# Shaping a minibinder for a DUF2785 protein

The target is a DUF2785 domain-containing protein from *Weissella paramesenteroides*.

Target sequence: MENDYRGFVTNKGWAHAIAHGSDFLGSSLSHTKFHLTNVSELFITLKKVINRLETPFIDEEESRLASAFKLGVQAENISVEDFIKGIQYIDKELWMQYDATKLNTCYRLHTWTLILHHWLIFFSNDSEIKSIVELKLNHYYQKMGYNF

Starting binder sequence: SMERLVKIHIDAANYQLSVDPDSEEAKDMKRQIQNMLDIVIANREKGLPEDVEENILKELRKIAFKLLKMMF

Computed backbone of the complex, before any changes:
């Protein structure tokens, strides 16, 4: 399903699908009684979206995806425990595929760090989430040769 | 509200049909969600019975995963 390329004028095609999917996910998970029965599938889905990357996102897809998950955690339809497990799962999977000679694996990690940065801001008042997000970001910086 | 939740799902089904008008799966899901919306609307004034609400939520969760997989 590819109507047109986007990031210039219209949000058709891949960017449009991510926007609608993220809005649907976030809006649904904002309803207090609407717990999905298998939250791990949400994180499998997010990993698959990241794994489709052959070039960087250009239409704020990172913030849309991050915001949908934020809404789910805030409504308590995604538990903090499950959110942390999902972060660990995606981080592990993306690093397992990492190959410095394959640009797409680098773009996927970069996209993942942008999502993590959104969550760092969104969850600045949740010490457990903040701690795991900082741990994964620090690992990225150390692996890529940045000291701090 | 249940009405807003059901409307969110029909909007998602309609979006998927705008992308793939020939999807029989999306057409079937839209029909199922519309039936749920009709029930919710018919019960606006007296409130939705708890067992009916629970059944709608159960079926909507199944539909939500299908829609998410199609959209992403």
């Amino acid at each position: 399903m590819e109507n047109d390329y986007r990031g210039f004028v219209t949000n058709k095609g891949w960017a449009h699908a991510i926007a609608h999917g993220s809005d649907f996910l976030g809006s649904s998970l904002s309803h207090t009684k609407f717990h999905l029965t298998n939250v791990s599938e949400l994180f499998i889905t997010l990993k698959k979206v990241i794994n489709r990357l052959e070039t960087p996102f250009i239409d704020e897809e990172e913030s849309r995806l991050a915001s949908a998950f934020k809404l789910g955690v805030q409504a308590e339809n995604i538990s903090v425990e499950d959110f942390i497990k999902g972060i660990q799962y995606i981080d592990k999977e993306l690093w397992m595929q990492y190959d410095a000679t394959k640009l797409n694996t680098c773009y996927r990690l970069h996209t993942w760090t942008l999502i993590l940065h959104h969550w760092l801001i969104f969850f600045s008042n949740d010490s457990e989430i903040k701690s795991i997000v900082e741990l994964k970001l620090n690992h990225y910086y150390q692996k890529m040769g940045y000291n701090f | 509200s249940m009405e807003r939740l059901v409307k969110i799902h029909i909007d998602a089904a309609n979006y998927q049909l705008s992308v793939d008008p020939d999807s029989e799966e999306a057409k079937d899901m839209k029909r199922q969600i519309q039936n749920m919306l009709d029930i919710v609307i018919a019960n606006r004034e007296k409130g939705l019975p708890e067992d009916v609400e629970e059944n709608i939520l159960k079926e909507l969760r199944k539909i939500a995963f299908k829609l998410l997989k199609m959209m992403f």

All structures here are computer models, and every effect on binding is a prediction drawn from them rather than a measurement.

## The binder's helices and the surface around target Phe24

What happens when the first step changes valine 19 to isoleucine, in the binder's first helix? Predicted binding is about the same, so the starting design remains the running best. Neither side chain keeps a steady hold on the target, and the extra carbon presumably has nothing to bury itself against.

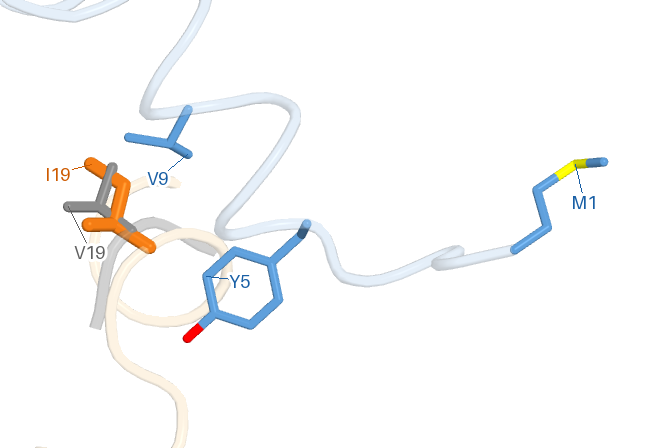
Binder valine 19 (gray) to isoleucine (orange), with target Met1, Tyr5 and Val9 in blue. Here and below, any dashes link polar atoms that lie close in one sampled model; the text follows the consensus of the predictions, so the two can differ.

How about methionine 71 to phenylalanine, near the end of the third helix? Predicted binding is stronger, and this design becomes the running best. Both side chains lie against target His20, Gly21 and Phe24, so the difference probably comes from fit. Glycine has no side chain and leaves a shallow spot on the target helix, which a flat, rigid ring may cover better than flexible methionine does.

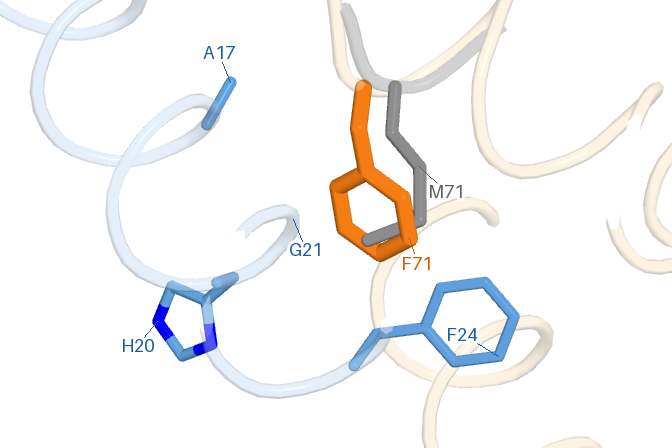
Binder methionine 71 to phenylalanine, beside target Ala17, His20, Gly21 and Phe24.

What does glutamine 32 to tyrosine do in the second helix? It makes predicted binding weaker and is dropped. Neither residue has a steady partner on the target. Elsewhere, binder Phe71 loses target His20 and binder Phe72 loses target Leu65, while binder Ala64 gains target Phe24 and the Phe72 backbone gains a hydrogen bond to target Trp14. The binder may have shifted, but these mixed changes offer no clear explanation.

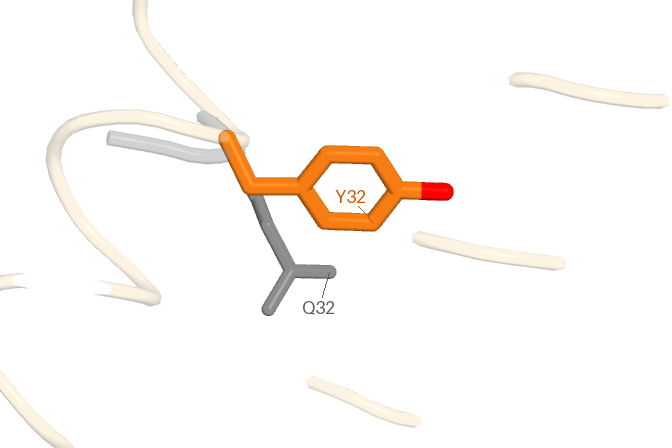
Binder glutamine 32 to tyrosine, with no target residue near enough to draw.

Suppose we change methionine 2 to tryptophan, at the start of the first helix: what follows? Predicted binding is far weaker, and methionine stays. Met2 only grazes target His31, whereas tryptophan rests against target Lys33. The bulky ring might sit awkwardly beside that target loop, although the contacts alone do not account for so large a loss.

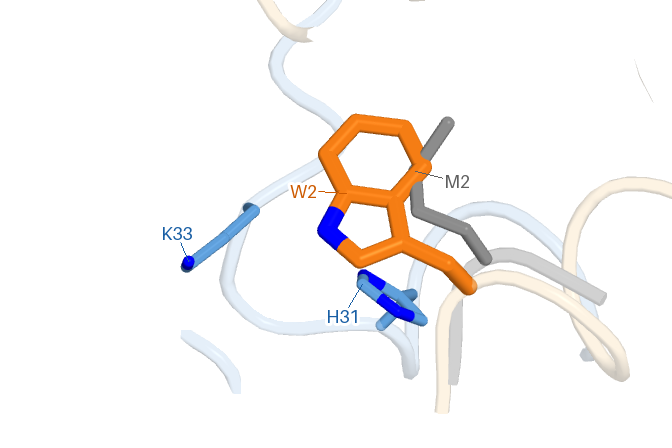
Binder methionine 2 to tryptophan, near target His31 and Lys33.

What would you expect from alanine 64 to leucine, in the third helix? Predicted binding becomes far stronger, and Leu64 joins Phe71 in the running best. Alanine reaches only target Phe34, while leucine also meets target Phe24, Leu25 and Leu36. Next door, binder Phe65 gains target Leu42. The likely reason for the gain is that leucine fills a hydrophobic hollow between the target's helix and loop, which alanine's lone methyl group leaves largely empty.

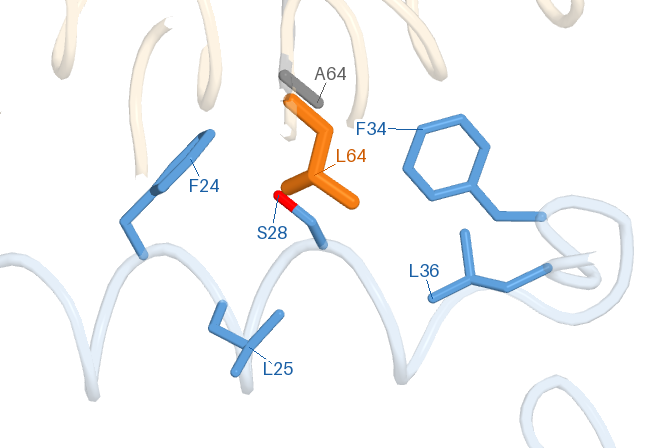
Binder alanine 64 to leucine, among target Phe24, Leu25, Ser28, Phe34 and Leu36.

## The binder's C-terminal tip and the helix leading to it

How does the design respond to phenylalanine 72 to glutamine, at the end of the binder chain? Predicted binding is far weaker, so Phe72 is kept. Its ring nestles among target Ile18, Gly21, Thr45, Val49 and Leu65, and of these glutamine retains only Thr45. The backbone hydrogen bond to target Arg52 survives, and binder Arg61 gains target Leu36, but apparently neither makes up for the lost nonpolar packing.

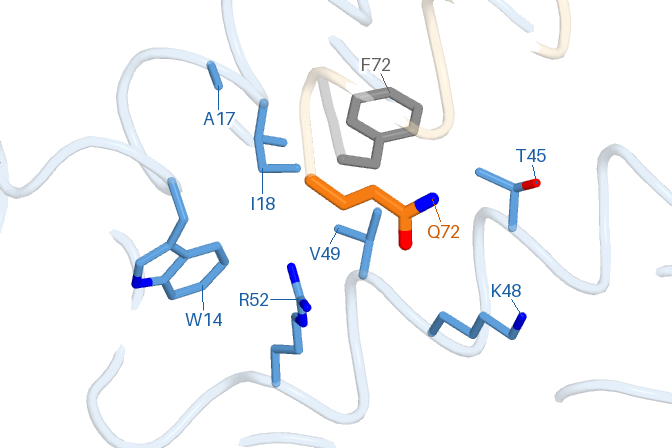
Binder phenylalanine 72 to glutamine, with target Ile18, Thr45, Val49 and Arg52 among the residues drawn.

And leucine 60 to glutamate, further back along the third helix? This step gives weaker predicted binding and is set aside. Both residues touch target Phe34, but a charged carboxylate is probably a poorer neighbor for that ring than leucine's hydrocarbon. Binder His9 also trades its contact with Phe34 for a hydrogen bond to target Ser28, and binder Phe72 loses target Leu65. A contact can persist even as its chemistry changes.

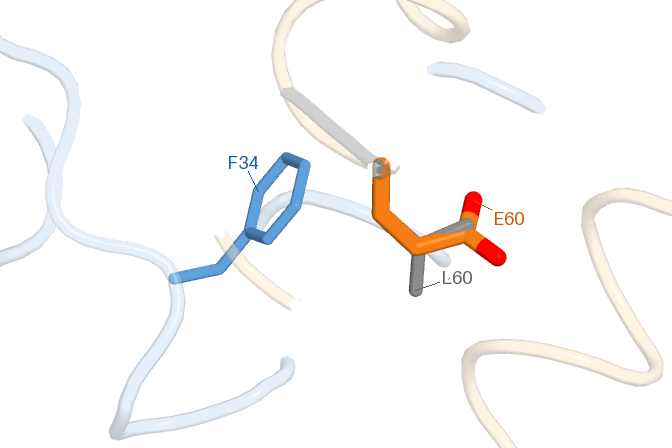
Binder leucine 60 to glutamate, next to target Phe34.

What comes of adding a hydroxyl group, by changing phenylalanine 71 to tyrosine? Predicted binding hardly moves, and Phe71 stays. Tyrosine still covers target His20 and Gly21, though it lets go of Phe24, and contacts elsewhere are both gained and lost. An aromatic ring over this spot seems to be what counts, with no evident benefit from the hydroxyl.

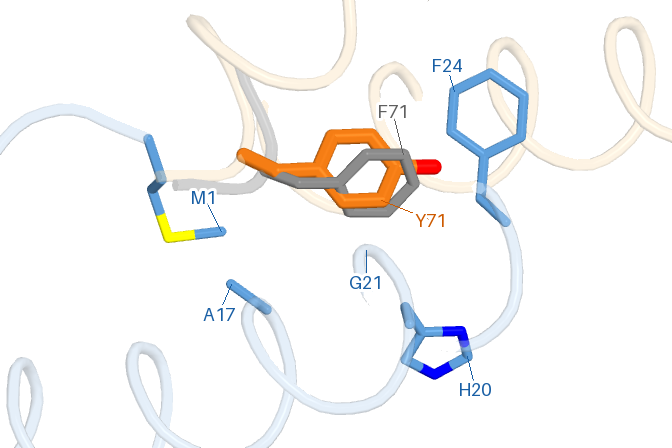
Binder phenylalanine 71 to tyrosine, with target Met1, Ala17, His20, Gly21 and Phe24.

## The two ends of the binder chain

Does it matter if we change arginine 4 to methionine, in the first helix? Predicted binding stays much the same, and the running best keeps arginine. Neither residue engages the target steadily, which may be why removing the charge matters so little. Among the shifts elsewhere, binder Lys69 forms a salt bridge with target Glu41 and binder Leu64 loses target Leu36, with no net advantage.

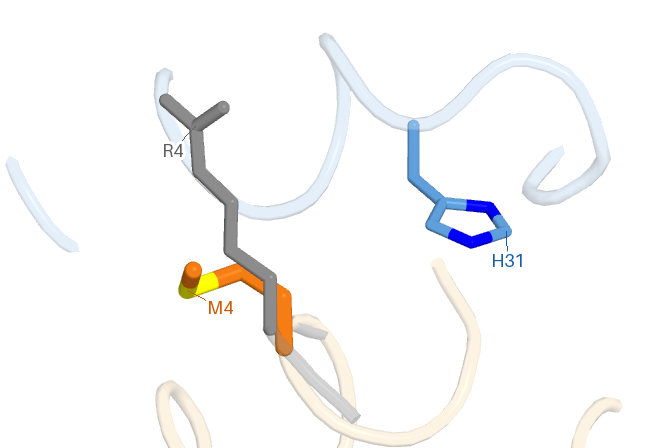
Binder arginine 4 to methionine, shown with target His31.

Back at the other end, how does phenylalanine 72 to threonine fare? Predicted binding is weaker, and the change is discarded. Threonine keeps target Ile18, Thr45 and Val49, along with the backbone hydrogen bond to Arg52, but no longer reaches Gly21 or Leu65. Its methyl group may preserve some of the hydrophobic packing, which would explain why it costs less than glutamine while still falling short of the ring.

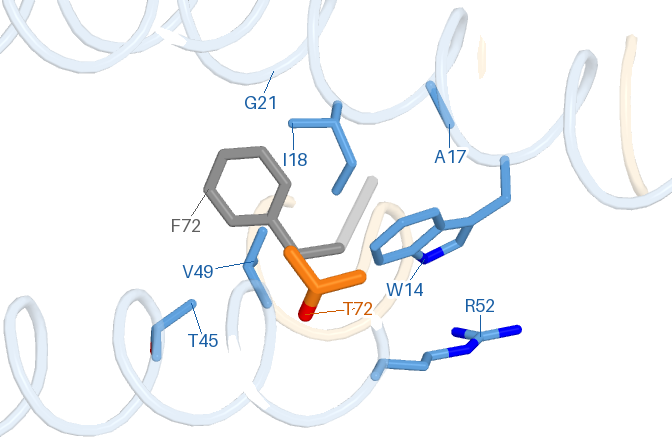
Binder phenylalanine 72 to threonine, with target residues including Ile18, Gly21, Thr45, Val49 and Arg52.

What about the same small residue in the first helix, with isoleucine 8 to threonine? There is little difference in predicted binding, so Ile8 remains. Isoleucine lies against target Phe24 and Ser27, and threonine holds on to Phe24 alone. Some packing along the binder's third helix and tip also shifts. The contact with Ser27 appears dispensable, and this position seems able to accept a smaller, more polar side chain.

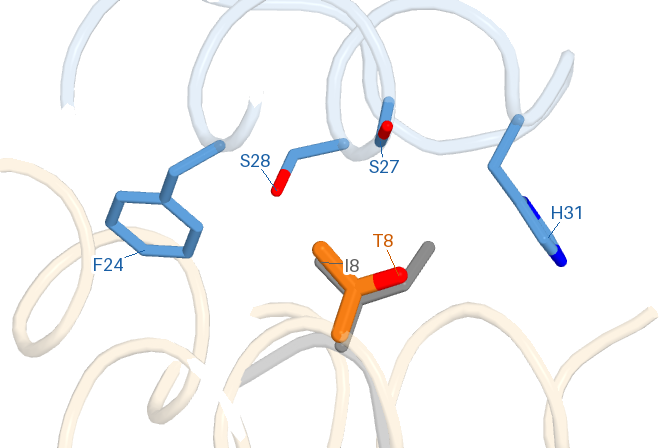
Binder isoleucine 8 to threonine, beside target Phe24, Ser27, Ser28 and His31.

## The binder's third helix and tip, across target Ile18 to Leu42

What happens if position 64 grows again, from leucine 64 to phenylalanine? Predicted binding is about level, and leucine is carried forward. The ring keeps target Phe24, Leu25, Phe34 and Leu36 and adds Ser28 and Leu42. Its binder neighbors gain some contacts and give up others: Phe65, for instance, loses target Leu42, and Leu68 loses target Phe24. Leucine may already fill the hollow well enough that more bulk only redistributes the packing.

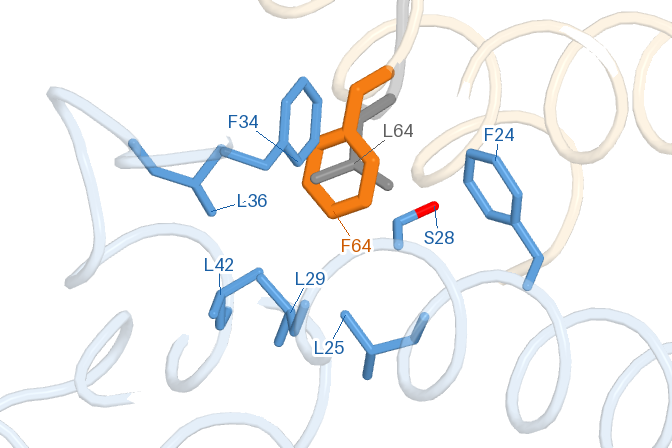
Binder leucine 64 to phenylalanine, among target Phe24, Leu25, Ser28, Leu29, Phe34, Leu36 and Leu42.

One helical turn along, what is the effect of leucine 68 to glutamate? Predicted binding is far weaker, and Leu68 stays. Leucine sits against target Phe24 and Leu25. The glutamate variant cannot be placed reliably on the target, so its contacts are unknown. A reasonable inference is that burying a charge against these nonpolar side chains would strip away its water and offer nothing in return.

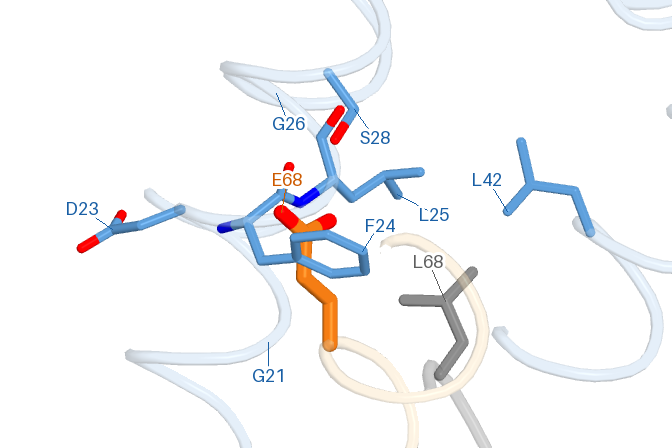
Binder leucine 68 to glutamate, overlaid on the earlier design's pose, with target residues including Gly21, Phe24, Leu25 and Leu42.

How does that charge do at the tip, with phenylalanine 72 to glutamate? Far weaker predicted binding results, and the running best is unchanged. Glutamate forms a salt bridge with target Lys48 and keeps the backbone hydrogen bond to Arg52, but gives up all the ring's packing against target Ile18, Gly21, Thr45, Val49 and Leu65. The new charge pair seems a poor exchange for covering this largely hydrophobic patch.

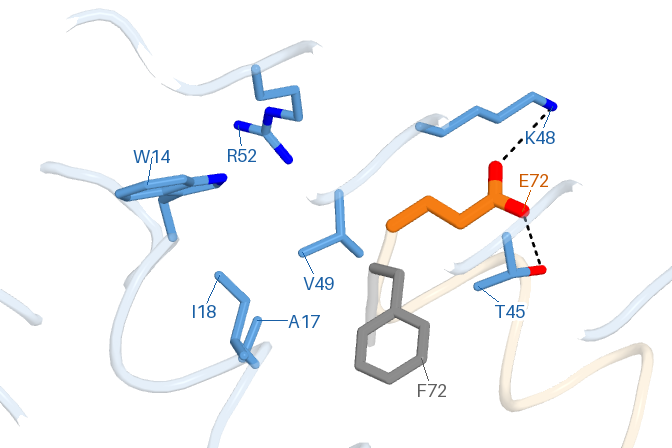
Binder phenylalanine 72 to glutamate, with target residues including Ile18, Thr45, Lys48, Val49 and Arg52.

What if its neighbor changes instead, from phenylalanine 71 to asparagine? Predicted binding comes out weaker, so the ring is retained. Asparagine touches target Ala17 and Gly21 and makes a hydrogen bond to the Ala17 backbone, but it loses target His20 and Phe24. Taken with methionine and tyrosine, this suggests that a broad aromatic face serves this spot better than either a flexible chain or a small polar group.

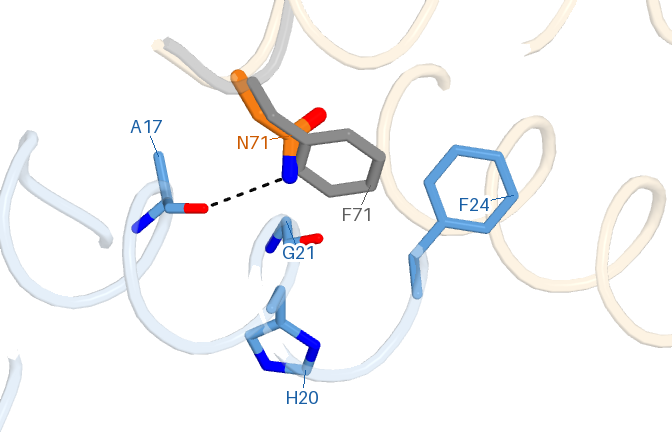
Binder phenylalanine 71 to asparagine, beside target Ala17, His20, Gly21 and Phe24.

## Along the target loop from His31 to Asn38

Where does leucine 5 to glutamine, in the binder's first helix, leave us? With weaker predicted binding, so Leu5 is kept. Leucine touches target Ser28, His31 and Phe34. Glutamine keeps Ser28 and His31 and adds a hydrogen bond to the Ser28 backbone, but it loses Phe34, while binder Leu64 loses target Leu36. Polar groups already bond with water in the unbound proteins, so the new bond probably repays little of the lost packing.

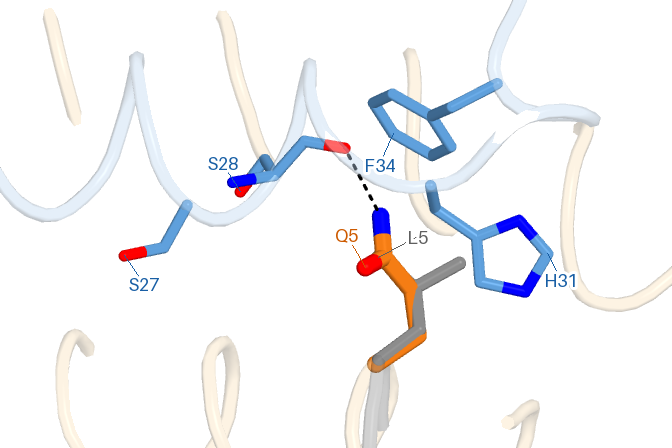
Binder leucine 5 to glutamine, near target Ser27, Ser28, His31 and Phe34.

And what of phenylalanine 65 to methionine, in the third helix? Predicted binding is essentially unchanged, and Phe65 stays. Methionine maintains the contacts with target Glu41 and Leu42 but misses Leu36, which binder Leu64 also loses. Gains elsewhere, such as binder Leu57 meeting target Lys33, may compensate. This position seems content with a sizeable nonpolar side chain, aromatic or not.

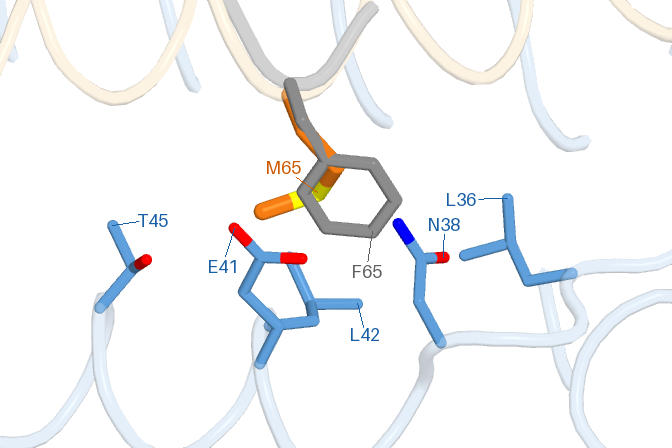
Binder phenylalanine 65 to methionine, with target Leu36, Asn38, Glu41, Leu42 and Thr45.

## The whole interface

The best design overall carries methionine 71 to phenylalanine and alanine 64 to leucine, and its predicted binding is far stronger than that of the starting design.

Final binder sequence: SMERLVKIHIDAANYQLSVDPDSEEAKDMKRQIQNMLDIVIANREKGLPEDVEENILKELRKILFKLLKMFF

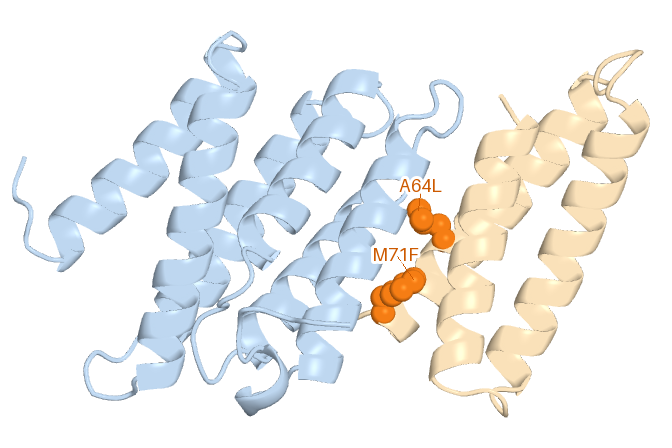
The final complex, with the target pale blue, the binder pale orange and the side chains that differ from the start as orange spheres.

So what does this target want from a binder? The predictions favor a continuous nonpolar face along the binder's third helix and tip. Position 64 does best with leucine or phenylalanine, large enough to span target Phe24, Leu25, Phe34 and Leu36. Position 71 prefers an aromatic ring over target His20 and Gly21, and position 72 favors phenylalanine against target Ile18, Val49 and Leu65. Binder Leu68 supports this face at target Phe24 and Leu25, as do binder Leu5 and Leu60 at target Phe34.

The models allow more freedom at binder positions 4, 8, 19 and 65, at least for the changes tried. They disfavor glutamate at 60, 68 and 72, and polar replacements at 5, 71 and 72, even where a new hydrogen bond or salt bridge appears. They also argue against tryptophan at 2 and tyrosine at 32, large rings placed outside the main hydrophobic face.